# Fitting a minibinder to a bacterial effector binding domain

The surface this binder covers is a patch of strands flanked by helices and loops, with aromatic and aliphatic side chains across it and charged ones around the edges. It belongs to a transcription activator effector binding domain-containing protein from Gammaproteobacteria.

Target: MELKTTHVGKVLTIERYLSIPEVGPESIVCCAKAYDTAKSLGLSIEGPWHFISFGIPRDTKTQFQVKFCLPVSGTSNELQSQDIKFEFLGPFYCASRNFQGNLNQLFELGYKPLVEEINNLNSTYTGESREVYHAWEGPESESNIVEIQFGLFRE

The starting binder has 90 residues in three helices: MEKERELKEFEEIQKDLVDSIREEVNESGFSEKEKEEIFRMLDFAERILKKEFKEALEKGESKKKIADIYLLMLLVFLSILKIYALMKNR

Modelled complex:
């Protein structure tokens, strides 16, 4: 676990309110739209996808906020769509853990150890969580690198 | 018993979630190979998280720890779906 403040900077953001089952299919659509927008505006992709969630529910019907954020650089600040926008992701204080491996191990080697360490800190979650997809080669690949981040309130 | 009721409730929520995810995946643009891989991952995650929940109940873990396991179940399932969505957009 690493406690840190991240500074992602300029991103293309698509915001959605989704139920949990809708996330998969809608992520396909949103990621494609963000890539197409970056290409059409001549932007350079500067970093990995950041998928950001707020207030994940314990049911299949309640919608929660999801942001699909793609780090970019370039001179264009004009967008033709109200559905996608430029956003500046500023300081984000979080507990972080990098997970590497097969997604079958994501719980035991990623999420579980991170939450256990956070619980030892007596820290309070903000409700914002992020996944940063540094590398993905397939769900069964040992070379995937996913960084898990839980937002925390400072002291 | 109270523990038996809590386990049954967890299993019902997990089953509803997994069934709803399977339905959405079947209605999506995923290939048959991708669907098979997704369902295999969901099956594995379901088994691991149920085992974790049962063990927490048997140890008498705190209500906070039990709530954390619910959150972790949701996050793992979402992560599986997100990585497959990213693979579609390569």
């Amino acid at each position: 676990m690493e406690l840190k403040t991240t500074h992602v900077g300029k991103v293309l953001t698509i915001e959605r309110y989704l139920s949990i089952p809708e996330v998969g299919p809608e992520s396909i659509v949103c990621c494609a739209k963000a890539y197409d927008t970056a290409k059409s505006l001549g932007l350079s992709i500067e970093g990995p996808w950041h998928f950001i969630s707020f207030g994940i529910p314990r049911d299949t019907k309640t919608q929660f906020q999801v942001k699909f954020c793609l780090p970019v650089s370039g001179t264009s600040n004009e967008l033709q769509s109200q559905d996608i926008k430029f956003e500046f992701l500023g300081p984000f204080y979080c507990a972080s853990r990098n997970f590497q491996g097969n997604l079958n191990q994501l719980f035991e080697l990623g999420y579980k150890p991170l939450v256990e360490e956070i619980n030892n800190l007596n820290s309070t979650y903000t409700g914002e969580s992020r996944e940063v997809y540094h590398a993905w080669e397939g769900p069964e690949s040992e070379s995937n690198i996913v960084e898990i981040q839980f937002g925390l309130f400072r002291e | 018993m109270e523990k038996e009721r809590e386990l049954k409730e967890f299993e019902e929520i997990q089953k509803d979630l997994v069934d709803s995810i399977r339905e959405e995946v079947n209605e999506s643009g995923f290939s048959e190979k991708e669907k098979e891989e997704i369902f295999r991952m969901l099956d594995f995650a379901e088994r691991i998280l149920k085992k974790e929940f049962k063990e927490a109940l048997e140890k008498g873990e705190s209500k906070k720890k039990i709530a954390d396991i619910y959150l972790l179940m949701l996050l793992v399932f979402l992560s599986i779906l997100k990585i497959y969505a990213l693979m579609k957009n390569r």

All structures and binding effects here are computed, and would need experiments to confirm them. Each design changes the template, meaning the best binder so far.

1. The Glu37Tyr/Ala67Pro variant is predicted to bind the target worse than the template. In helix 2, the tyrosine turns a glancing contact with target Pro139 into a backbone hydrogen bond and packing against Pro139 and Glu140. Position 67 still only grazes target Arg58. Proline lacks the amide hydrogen a helix relies on, so it may disturb helix 3 enough to outweigh the tyrosine's contacts.

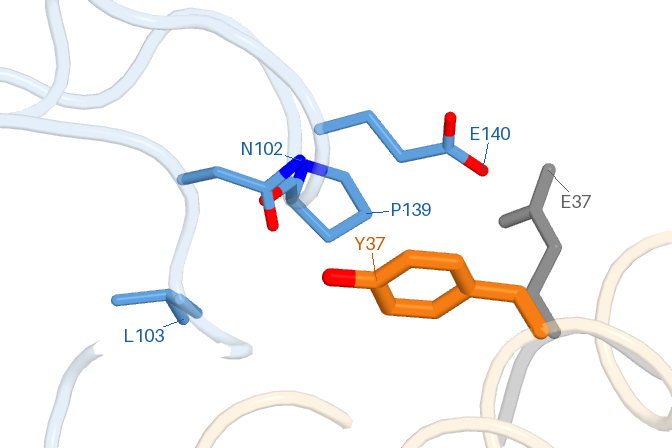
Glu37Tyr near target Leu103, Pro139 and Glu140, with the old side chain gray, the new one orange and target residues blue. The close-ups each come from a single predicted structure, whose polar contacts are dashed; the text counts only contacts that most of the models share.

2. Phe44Ser is expected to weaken binding. The phenylalanine in helix 2 rests against target Asn104, which serine hardly reaches. Losing the ring probably leaves a gap, even though its partner is polar.

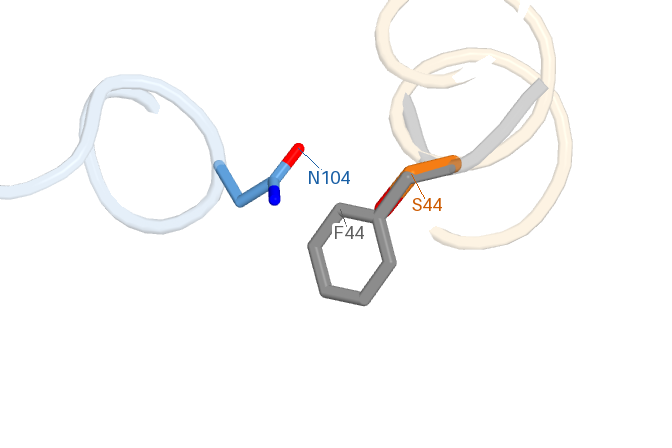
Phe44Ser beside target Asn104.

3. The binder bearing Ile83Arg is modelled to engage the target less tightly than the template does. This helix 3 isoleucine packs against target Leu103, Tyr133 and Trp136, and arginine loses Tyr133. A long, charged side chain is probably costly to bury here with no salt bridge in return.

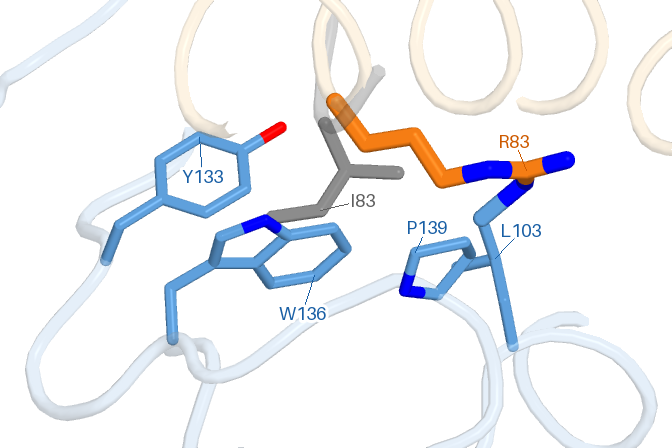
Ile83Arg among target Leu103, Tyr133, Trp136 and Pro139.

4. Computed for Ser20Glu/Glu52Met: weaker binding. In helix 1, the new glutamate keeps target Pro21 and adds Thr60 and a salt bridge to target Lys61. In helix 2, methionine still lies against target Phe107 and Lys112 and removes a like charge near Glu116, but cannot form the salt bridge to Lys112. That bridge may be worth more than the new one, though neither change is tested alone.

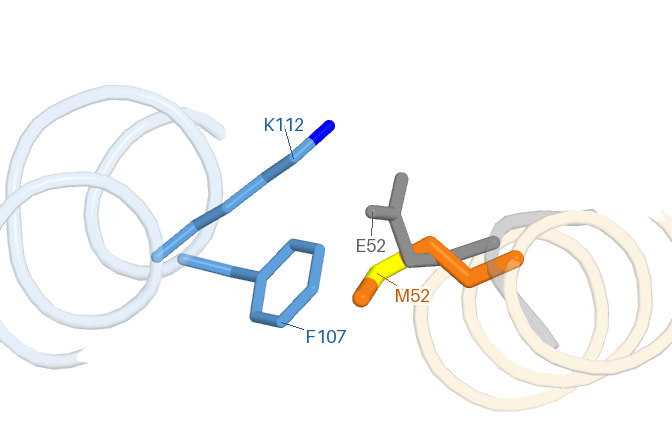
Glu52Met with target Phe107 and Lys112.

5. With Arg90Asp, binding is expected to decrease. The binder's terminal arginine lies against target Trp136 and hydrogen bonds to its backbone. Aspartate is short and cannot donate that bond, which likely explains the loss. The starting binder remains the template.

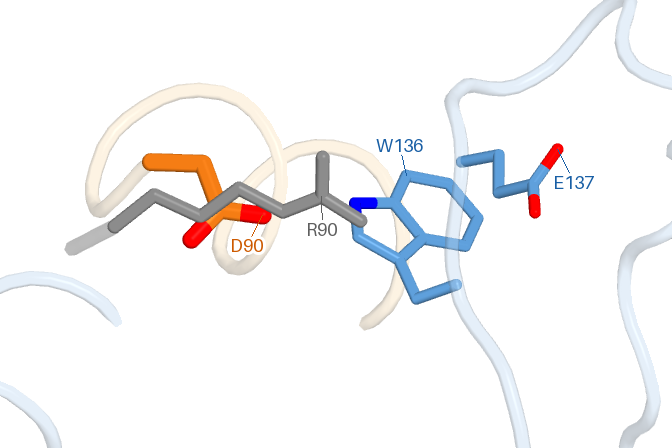
Arg90Asp near target Trp136 and Glu137.

6. The Leu17Phe variant probably binds better, according to the prediction. Leucine in helix 1 touches target Ile20 and Thr60, and the larger ring keeps both while reaching Arg58 and Asp59. Broader coverage of this target loop is the likely benefit. This design becomes the template.

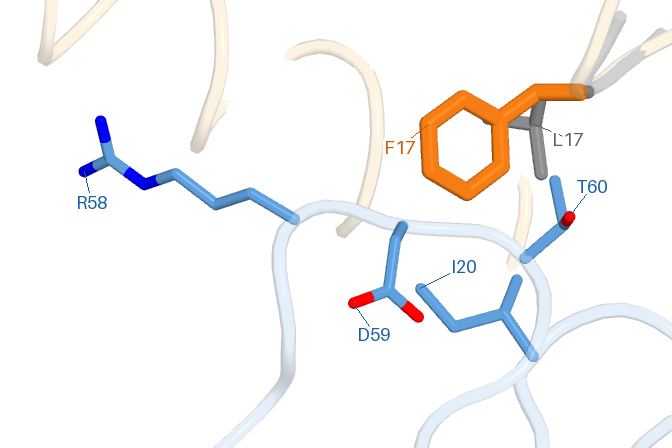
Leu17Phe against target Ile20, Arg58, Asp59 and Thr60.

7. Lys64Tyr/Leu78Thr is expected to weaken binding. Both positions lie in helix 3. The lysine's hydrogen bond to target Asn119 disappears, and tyrosine finds no lasting partner. The leucine fills a hydrophobic pocket of target Ile20, Val23, Ile56 and Phe64, of which the smaller, polar threonine touches only Ile20. Either loss could account for the result.

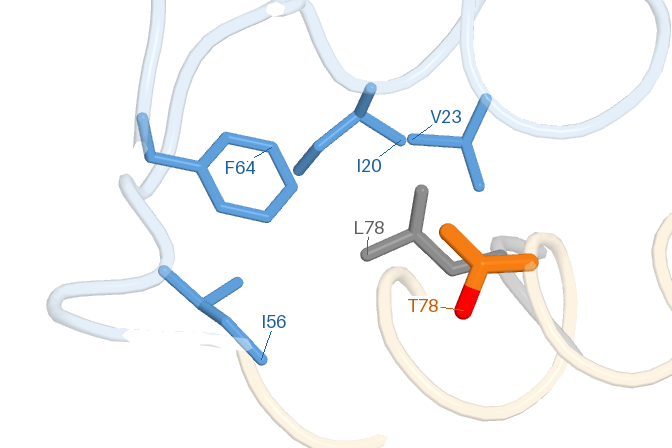
Leu78Thr with target Ile20, Val23, Ile56 and Phe64.

8. The binder bearing Phe17His/Ala67Glu is predicted to engage the target more tightly than the template does. Histidine keeps a ring against target Ile20, Asp59 and Thr60 and hydrogen bonds to the backbone of Arg58. Glutamate forms a salt bridge with that same arginine, which alanine only brushed. Both seem suited to this polar loop, and they go forward together.

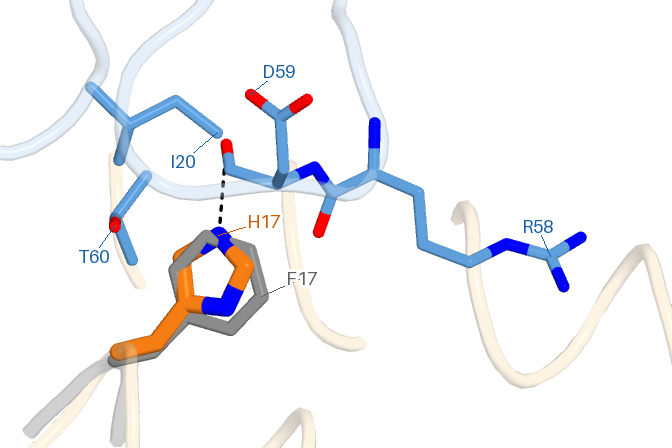
Phe17His against target Ile20, Arg58, Asp59 and Thr60.

9. Computed for Ile83Gln/Met87Ile: tighter binding. Late in helix 3, Ile83 packs against target Leu103, Trp136 and Pro139, with a backbone hydrogen bond to Trp136. Glutamine trades that packing for hydrogen bonds to target Tyr133 and Trp136. At position 87, isoleucine keeps target Trp136 but loses Gly138. Unlike the earlier arginine, a neutral amide may satisfy the aromatics' polar groups without burying a charge, although the credit belongs to the pair. Both changes join the template.

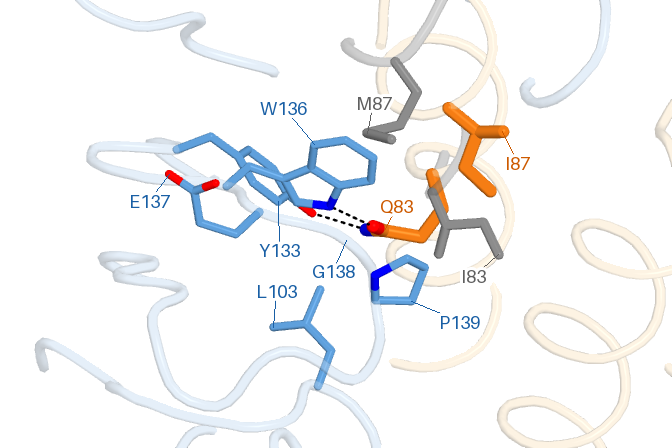
Ile83Gln/Met87Ile near target Leu103, Tyr133, Trp136, Gly138 and Pro139.

10. With Glu24Met, binding is expected to stay about level. The helix 1 glutamate touches target Pro25, and methionine extends the contact to Pro21 and Glu22. The extra packing brings no clear predicted gain, so the template keeps its glutamate.

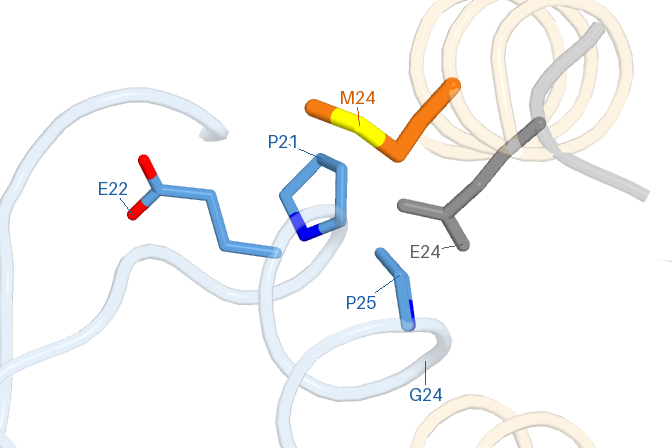
Glu24Met along target Pro21, Glu22 and Pro25.

11. The Asn89Ser variant is predicted to bind about as well as the template. At the end of helix 3, asparagine now only skims target Cys31 and Tyr35, while serine settles against Cys31 and Ala32. Either small polar residue seems acceptable, and the change is not kept.

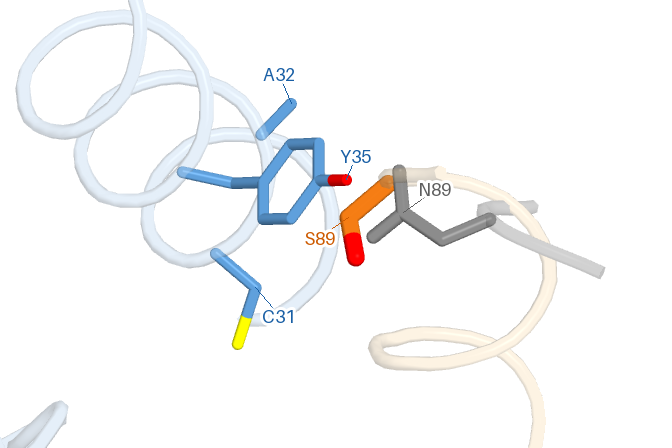
Asn89Ser beside target Cys31, Ala32 and Tyr35.

12. Leu78Phe/Ala85Met is expected to weaken binding sharply. Phenylalanine keeps target Val23, Ile56 and Phe64 but swaps Ile20 for Ser53. Further along helix 3, alanine sits against target Ser27 and Cys31, with a backbone hydrogen bond to Ser27. Methionine loses that bond and Cys31, spreading toward target Gly24, Pro25 and Ile28. One or both larger side chains may keep the helix from seating properly.

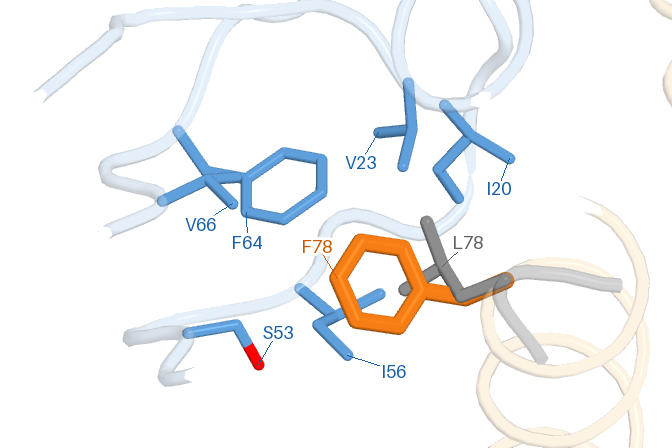
Leu78Phe with target Ile20, Val23, Ser53, Ile56 and Phe64.

13. The binder bearing Ala85Val/Lys88Glu is modelled to engage the target far less tightly than the template does. Valine adds contacts with target Ile28 and Phe51, but the backbone bond to Ser27 is again lost. At position 88, glutamate gives up the lysine's packing against target Ile28 and only grazes Tyr35. Crowding at position 85 would fit this design and the previous one, though each has a second change that could be responsible.

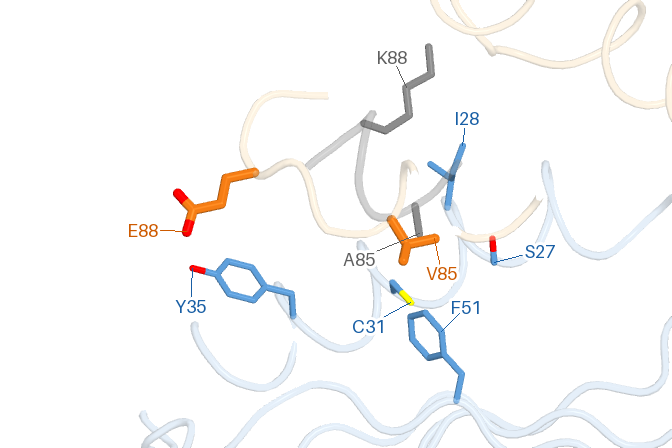
Ala85Val/Lys88Glu near target Ser27, Ile28, Cys31, Tyr35 and Phe51.

14. Computed for Glu52Ile/Tyr84Val: much weaker binding. The complex cannot be placed with confidence, so the new contacts are unknown. In the template, Glu52 packs against target Phe107 and pairs with Lys112, while Tyr84 in helix 3 covers target Gly24, Pro25 and Ile28. Removing both a charge and a broad ring plausibly undermines two separate anchors.

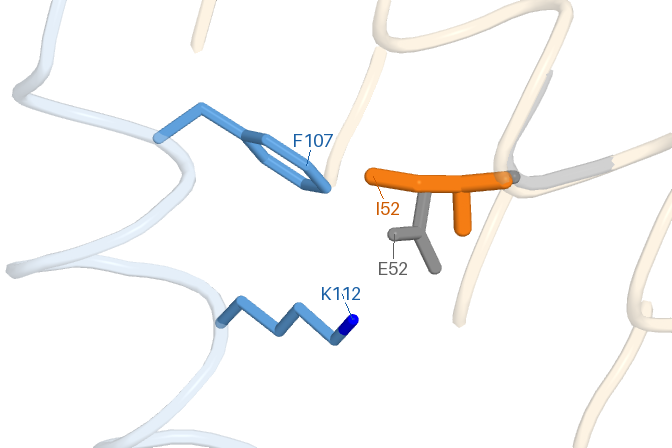
Glu52Ile, overlaid on the template's pose, with target Phe107 and Lys112.

15. With Tyr84Trp, binding is expected to increase. Tryptophan meets the same target residues as tyrosine: Gly24, Pro25 and Ile28. Nearby, binder Lys82 exchanges its salt bridge to target Glu131 for a hydrogen bond to Ser53. The contacts alone do not explain the gain, but a wider ring may better cover the flat patch around the glycine. This is the new template.

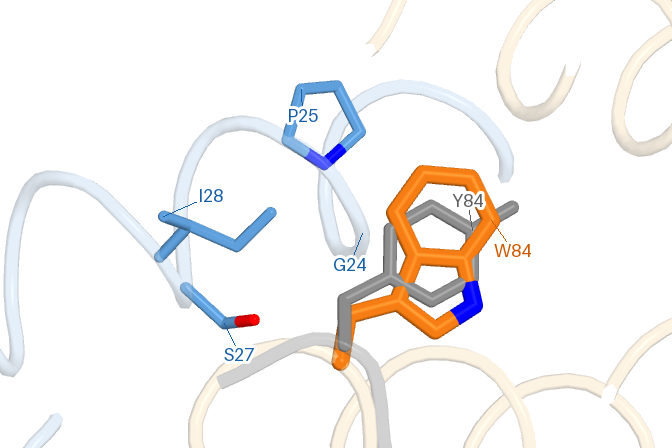
Tyr84Trp over target Gly24, Pro25, Ser27 and Ile28.

16. The Leu86Phe variant probably binds about equally, by the prediction. The helix 3 leucine packs against target Tyr133 and Trp136, and phenylalanine also reaches Trp49 and Phe51. This aromatic cluster seems to accept the ring without rewarding it, so leucine stays.

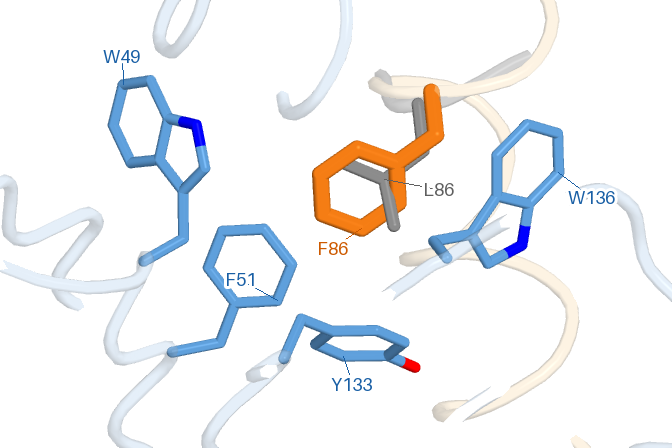
Leu86Phe among target Trp49, Phe51, Tyr133 and Trp136.

The best binder overall is design 15, which carries Leu17His/Ala67Glu/Ile83Gln/Tyr84Trp/Met87Ile. It has a confidently modelled interface and is predicted to bind far better than the starting binder.

Its sequence: MEKERELKEFEEIQKDHVDSIREEVNESGFSEKEKEEIFRMLDFAERILKKEFKEALEKGESKKKIEDIYLLMLLVFLSILKQWALIKNR

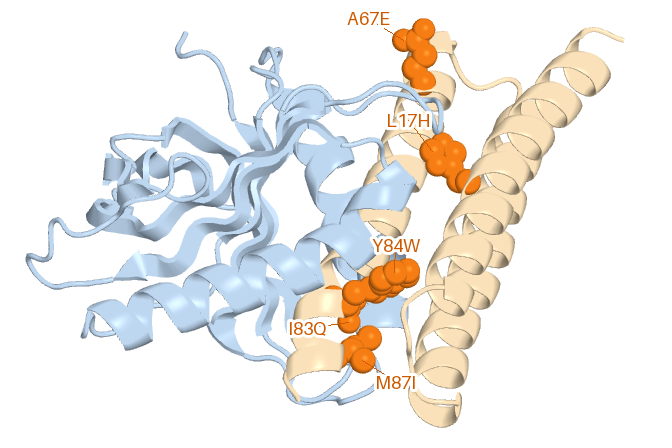
The final complex, with the target pale blue, the binder pale orange and side chains that differ from the start as orange spheres.

For this target, the predictions favor an interface carried by binder helix 3. Its Leu72, Leu75 and Val76 cover the target's Phe107, Tyr111 and Phe150, though they are never varied. Position 78 appears to want leucine's size and shape for the hydrophobic pocket, position 84 a large aromatic over target Gly24 and Pro25, and position 85 a small residue. Glutamine at 83, paired with isoleucine at 87, suits target Tyr133 and Trp136, while position 86 takes leucine or phenylalanine.

Around that helix, the predictions favor a ring at position 17, best as histidine together with Glu67, although the latter's salt bridge to target Arg58 is absent from the final model. They also favor keeping Phe44 against target Asn104, Glu52 opposite target Lys112, and Arg90 on target Trp136.

The clearest changes to avoid are arginine at 83, serine at 44 and aspartate at 90. Proline at 67, resizing 78, enlarging 85, shrinking 84 and removing the charge at 52 also look unfavorable, though each is tested only alongside another change.